Student: The target is a MarR family winged helix-turn-helix transcriptional regulator from Micrococcales, with this sequence: MKTDCYSTTIRSATRKVTGMYDAALKPAGITIAQLALLRRLSDETALSVEDLAKSAELERSTAARNVRLLEKQGLVSIGKSDSDRRAVTILLTTHGVETRHRSEPLWEQAQRDFEAKVGVDAANALRSLLQAV

The starting binder is a nanobody, numbered sequentially rather than by an antibody scheme: QVQLQESGGGLVQAGGSLRLSCAASGTDFRIYFFGWYRQAPGKERELVAGINRVGVINYADSVKSRFTISRDNAKNTVYLQMNSLKPEDTAVYYCAALRLRGRYSYYWGQGTQVTVSS

Predicted complex (target, then binder):
Amino acid sequence: MKTDCYSTTIRSATRKVTGMYDAALKPAGITIAQLALLRRLSDETALSVEDLAKSAELERSTAARNVRLLEKQGLVSIGKSDSDRRAVTILLTTHGVETRHRSEPLWEQAQRDFEAKVGVDAANALRSLLQAV
Amino acid sequence: QVQLQESGGGLVQAGGSLRLSCAASGTDFRIYFFGWYRQAPGKERELVAGINRVGVINYADSVKSRFTISRDNAKNTVYLQMNSLKPEDTAVYYCAALRLRGRYSYYWGQGTQVTVSS
Repeated sequence: MKTDCYSTTIRSATRKVTGMYDAALKPAGITIAQLALLRRLSDETALSVEDLAKSAELERSTAARNVRLLEKQGLVSIGKSDSDRRAVTILLTTHGVETRHRSEPLWEQAQRDFEAKVGVDAANALRSLLQAV
Repeated sequence: QVQLQESGGGLVQAGGSLRLSCAASGTDFRIYFFGWYRQAPGKERELVAGINRVGVINYADSVKSRFTISRDNAKNTVYLQMNSLKPEDTAVYYCAALRLRGRYSYYWGQGTQVTVSS
């Protein structure tokens, strides 16, 4: 009996899970990738694109593209660093904070739906297994 | 806990201007984001303009270039200058303070009616 390729299986699961979370977040008007960035941003302390990318485990170009999309939606503001004028800094707007707040219960429902689909114990075991890679 | 009191609403003809004020008391004004929201009858409350703790501003598309939000930390007051008013701007306008730390908390004023006649 052939076993499925681990890489292909994980990639397929990633597409399905991302789709489920994006659907749950639709009333807030953002994707799960965008929420992940909003959760790492602050209204108080500006964060560079480089630091945001590192925190989110994204390539810098991917983080920059997503930040530009968030700016177009009015969720973040982009400025210049006082300490390094070439560095781009990112702060949440009031709309960004509001959007993150509205997305919280939607994200929690997606977490519950995932656990209902696979079982809470299995979901916790999956998290542990994936951390080993 | 912050308390908010709006003033400056009223009746105005289309094309006119109003300035709303939101006086804040009860706690440190500087730790809050502020926003002006509006709610027309039968509609959801919507963000009109926001200003964060460091002065970064955002506007709803429907009011850009016509409305200006500002904050005066010395007077603990947030303002909304509304120019070129349209009948579609008719609503109850609410000032809100939002605190990000811990649980998100919205503190609302009682609202002030703005009515724009054609």

How does it sit on the target?

Tutor: The prediction cannot place it with any confidence. All structures and binding effects here are computed estimates that only experiments could confirm.

Student: The first round makes the mutation N58->S in the binder's CDR2. What happens?

Tutor: It comes out far ahead in the prediction and becomes the current lead. The nanobody now has a defined pose, with S58 resting against target T93 and H95 and hydrogen bonding to H95. Serine probably suits a tight spot, offering a polar group with little bulk.

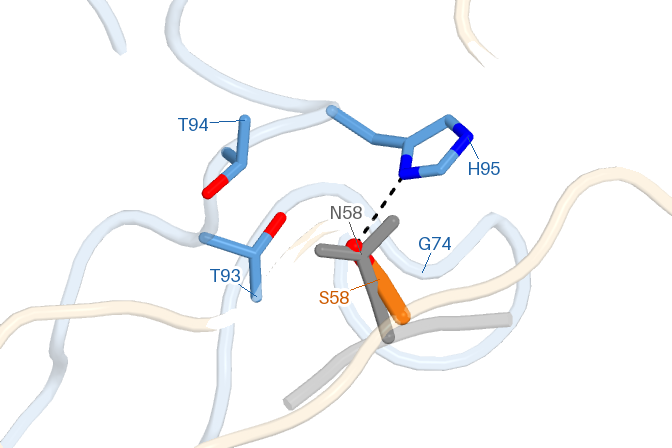
N58->S near target T93, T94 and H95, with the old side chain gray, the new one orange and target residues blue. The close-ups each come from a single predicted structure, whose polar contacts are dashed; the text follows the consensus of the predictions, so the two can differ.

Student: What about F33->Y, in CDR1?

Tutor: That underperforms badly in silico, so F33 stays. Phenylalanine lies against target D43, T93, T94 and V97, whereas tyrosine leaves no reliable pose. The added hydroxyl may lack room or a hydrogen-bond partner.

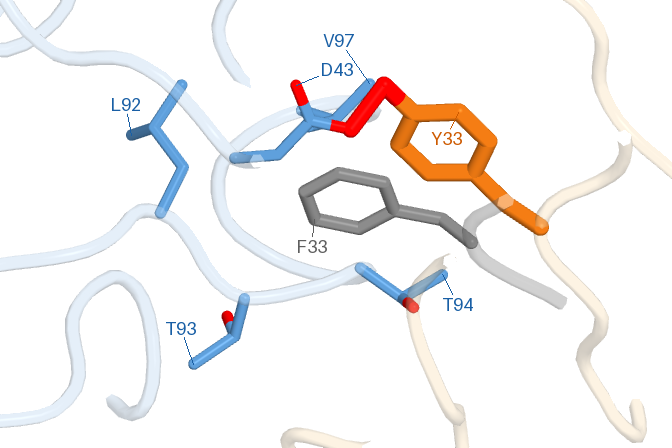
F33->Y with target D43, T93, T94 and V97.

Student: And S58->H, back in CDR2?

Tutor: It is predicted to impair binding severely, and S58 is kept. Serine's fit against target T93 and H95 gives way to an uncertain placement. Histidine and asparagine can both hydrogen bond, so their shared difficulty is probably size.

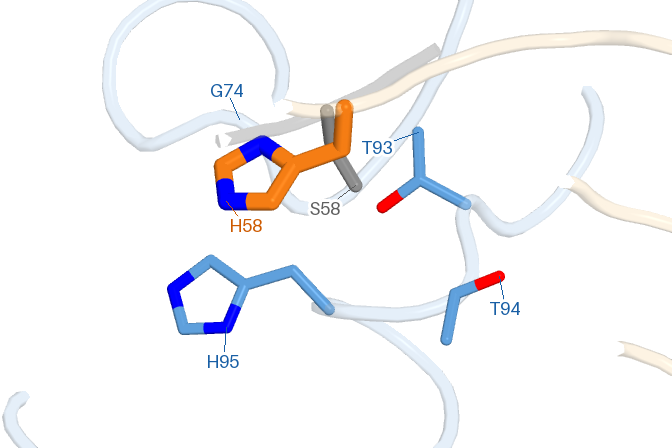
S58->H beside target T93 and H95.

Student: How does L98->R fare in CDR3?

Tutor: It comes out far behind the current lead in the prediction. Binder L98 only grazes target T94 and V97, yet with arginine there the pose becomes doubtful. A long, charged side chain may be hard to accommodate.

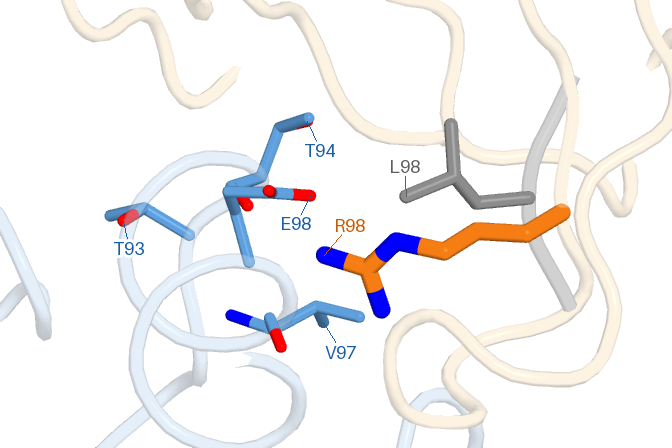
L98->R laid onto the earlier design's pose, near target T94, V97 and E98.

Student: What does F33->L do in CDR1?

Tutor: This mutation outperforms the current lead in silico and is carried forward. Leucine gives up target T93 but still covers D43, T94 and V97. Binder L100 leaves D43, while binder N52 gains a hydrogen bond to D43's backbone. Binder R53 trades its own bond to that backbone for salt bridges with target D43 and E44. The smaller hydrophobic residue may let CDR2 settle against this acidic loop.

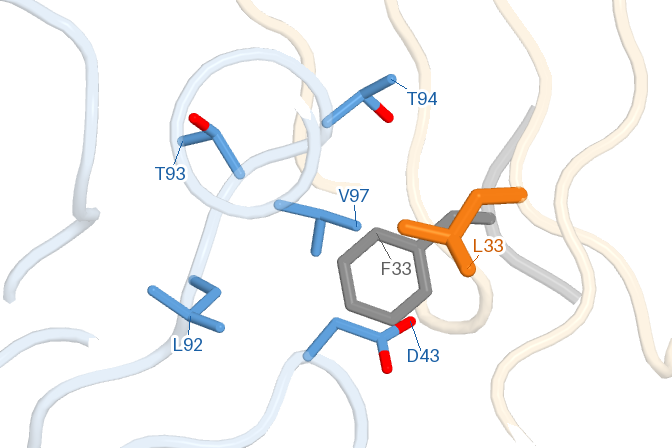
F33->L among target D43, T93, T94 and V97.

Student: The next round pairs L98->I with Y106->R, both in CDR3. What is the result?

Tutor: Together they are predicted to improve binding, giving a new lead. Binder L98 only brushed target V97, but I98 packs against target E98. Binder Y106 hydrogen bonded to E98 and lay against target H101, while R106 forms a salt bridge with E98. Binder Y104 also moves from V97 to E98, gaining a hydrogen bond, although binder S58 loses one to H95's backbone. Better pairing with the glutamate plausibly helps, but neither mutation can be credited alone.

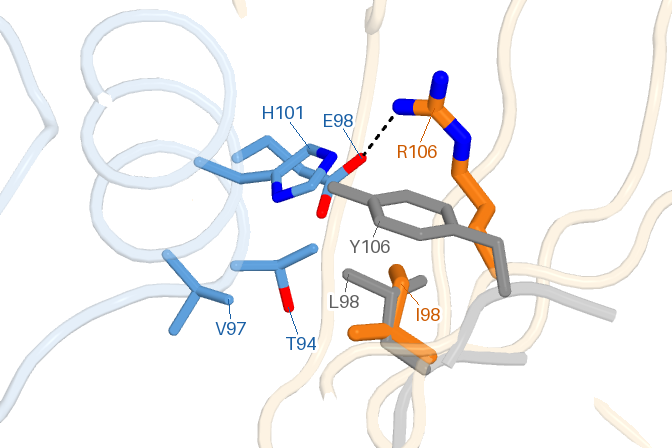
L98->I and Y106->R with target V97, E98 and H101.

Student: How about V54->F in CDR2?

Tutor: It underperforms in silico, so valine remains. Both side chains lie against target E44, but with phenylalanine, binder N52 and R53 lose hydrogen bonds to target D43. Packing gained elsewhere apparently does not compensate, and the ring may be displacing CDR2.

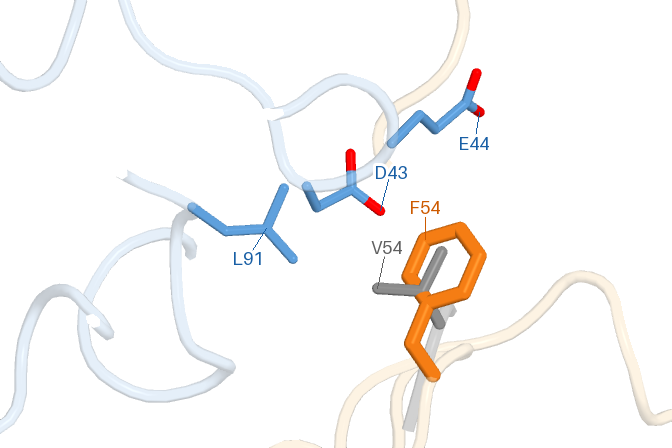
V54->F near target D43, E44 and L91.

Student: And Y59->T, further along CDR2?

Tutor: The prediction is essentially level, and the current lead keeps Y59. Either residue only skims target H95, which suggests this side chain contributes little.

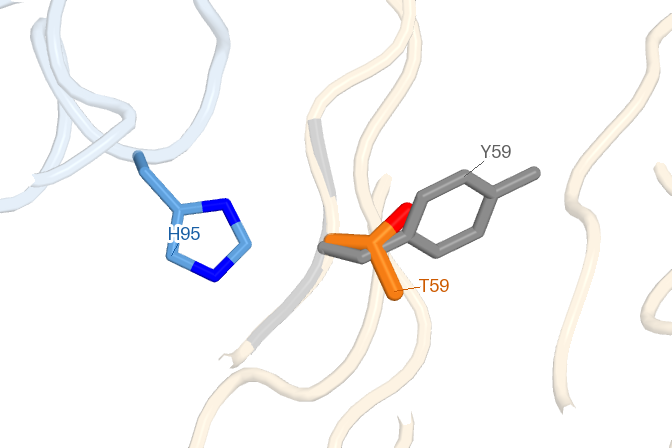
Y59->T beside target H95.

Student: What if CDR1 gets its phenylalanine back, with L33->F?

Tutor: That comes out behind in the prediction, so L33 stays. The ring adds target L92 and T93 to leucine's contacts, but binder N52 and R53 lose hydrogen bonds to target D43. As in the earlier comparison, leucine seems to leave CDR2 better seated. Touching more residues is not necessarily an advantage.

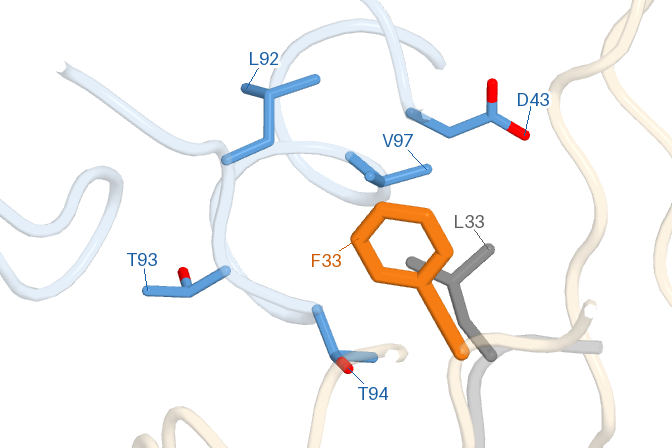
L33->F with target D43, L92, T93, T94 and V97.

Student: What comes of R101->S in CDR3?

Tutor: Predicted binding hardly changes, and R101 is retained. Arginine forms a salt bridge with target E44, while serine makes no lasting contact. The bridge appears dispensable, perhaps because binder R53 also pairs with E44.

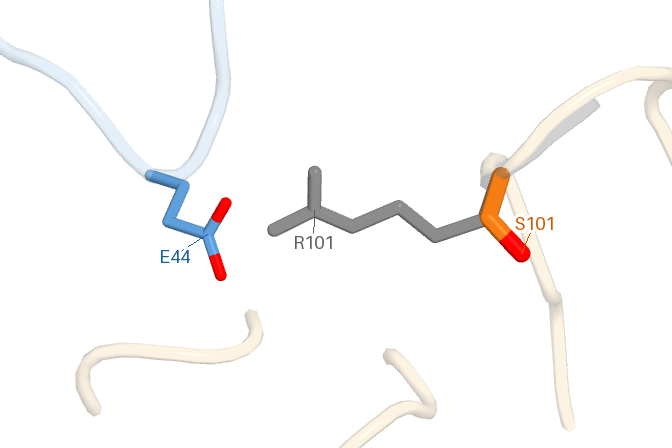
R101->S near target E44.

Student: And I51->V in CDR2?

Tutor: It performs about the same in silico, so I51 stays. Both residues hydrogen bond to target T94 through their backbone, which a shorter side chain can leave intact. Binder R53 gains some packing on target D43, with no evident benefit.

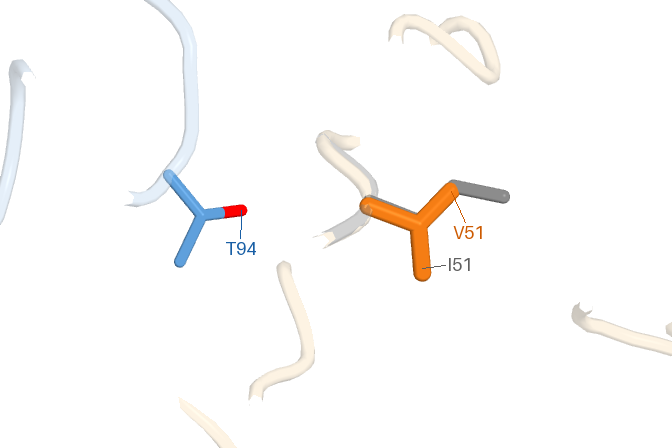
I51->V beside target T94.

Student: How does I98->R do in CDR3?

Tutor: It underperforms the current lead by a wide margin in silico and is dropped. Isoleucine packs on target E98, whereas arginine forms a salt bridge with it and reaches target H101. However, hydrogen bonds vanish from binder F34 to target T94, binder R53 to target D43, and binder Y104 to target E98. Arginine has now fared poorly here twice, suggesting that it disrupts the surrounding fit.

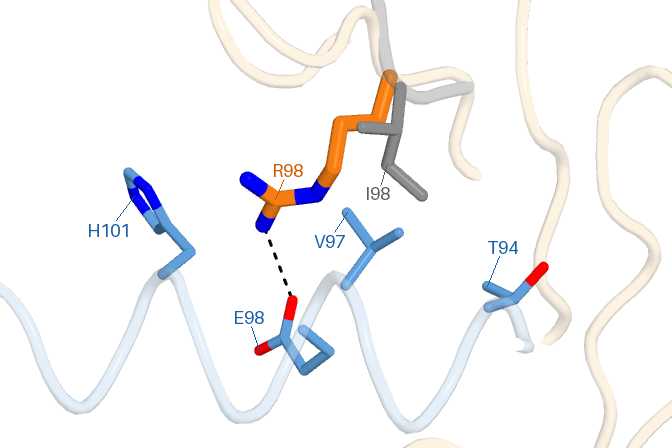
I98->R with target T94, V97, E98 and H101.

Student: What about V54->K in CDR2 together with R106->H in CDR3?

Tutor: The pair is predicted to impair binding, and neither is kept. Lysine keeps valine's contact with target E44 and adds target L91, without forming a salt bridge. Histidine replaces arginine's salt bridge to target E98 with a hydrogen bond. Binder F34 and N52 also lose hydrogen bonds, to target T94 and D43 respectively, and binder I98 comes off E98. Either mutation, or both, could be responsible.

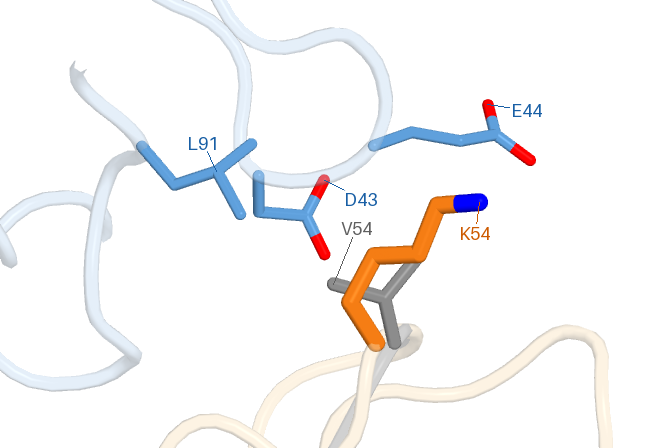
V54->K near target D43, E44 and L91.

Student: What happens with G50->H in CDR2?

Tutor: It falls far behind in the prediction, so glycine stays. G50 makes only glancing contact with target T94 and H95, and with histidine no dependable pose emerges. There is probably too little space for a ring.

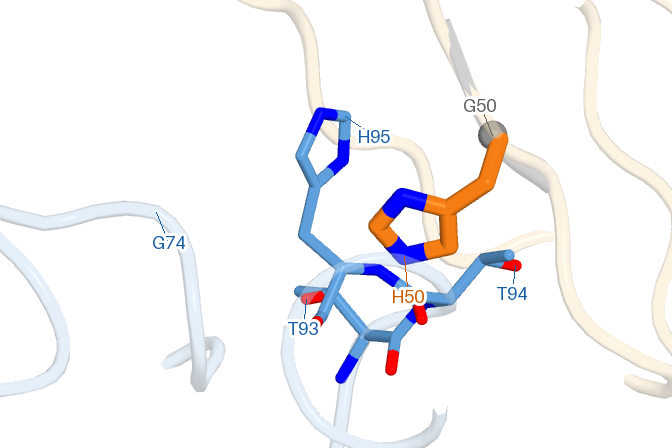
G50->H laid onto the earlier design's pose, beside target T94 and H95.

Student: And R53->P, also in CDR2?

Tutor: Proline underperforms in silico and is not adopted. It touches target D43 and E44 but loses arginine's salt bridges to both, along with the backbone hydrogen bond to D43. Having neither a charge nor a backbone NH, it seems a poor partner for this loop.

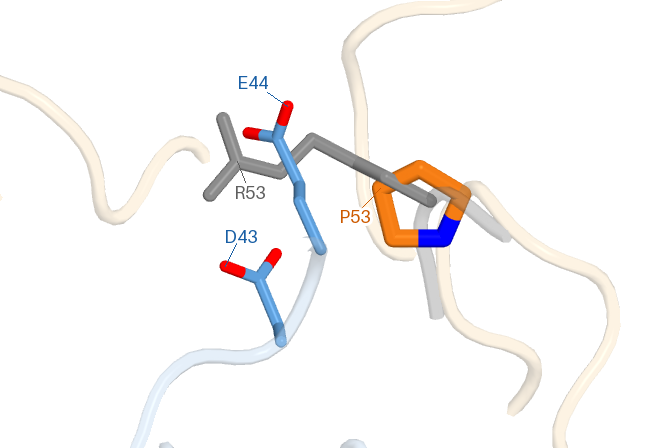
R53->P against target D43 and E44.

Student: Which design is best overall?

Tutor: The one carrying F33->L, N58->S, L98->I and Y106->R. It far outperforms the start in silico and has a confidently predicted interface: QVQLQESGGGLVQAGGSLRLSCAASGTDFRIYLFGWYRQAPGKERELVAGINRVGVISYADSVKSRFTISRDNAKNTVYLQMNSLKPEDTAVYYCAAIRLRGRYSRYWGQGTQVTVSS

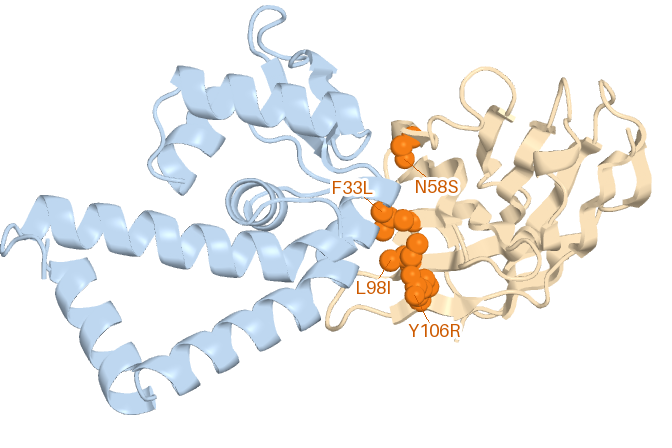
The whole final complex, with the target pale blue, the binder pale orange and side chains that differ from the start as orange spheres.

Student: So what does this target want from a binder?

Tutor: Around target T93, T94, H95 and V97, the predictions favor a close fit: glycine at binder position 50, small polar serine at 58 and leucine rather than an aromatic at 33. Binder F34 and I51 add backbone hydrogen bonds to T94, and framework L47 lies against T94, H95 and E98.

At the target's acidic D43 and E44 loop, they favor positively charged R53, supported by hydrogen-bonding N52 and compact V54. At target E98, they favor hydrophobic I98 paired with positively charged R106, with binder Y37 and Y104 supplying hydrogen bonds.

Binder positions 51, 59 and 101 tolerate the substitutions tried. The predictions argue against extra bulk at binder positions 33, 50, 54 and 58, proline at 53 and arginine at 98, where even a new salt bridge does not make up for the hydrogen bonds lost.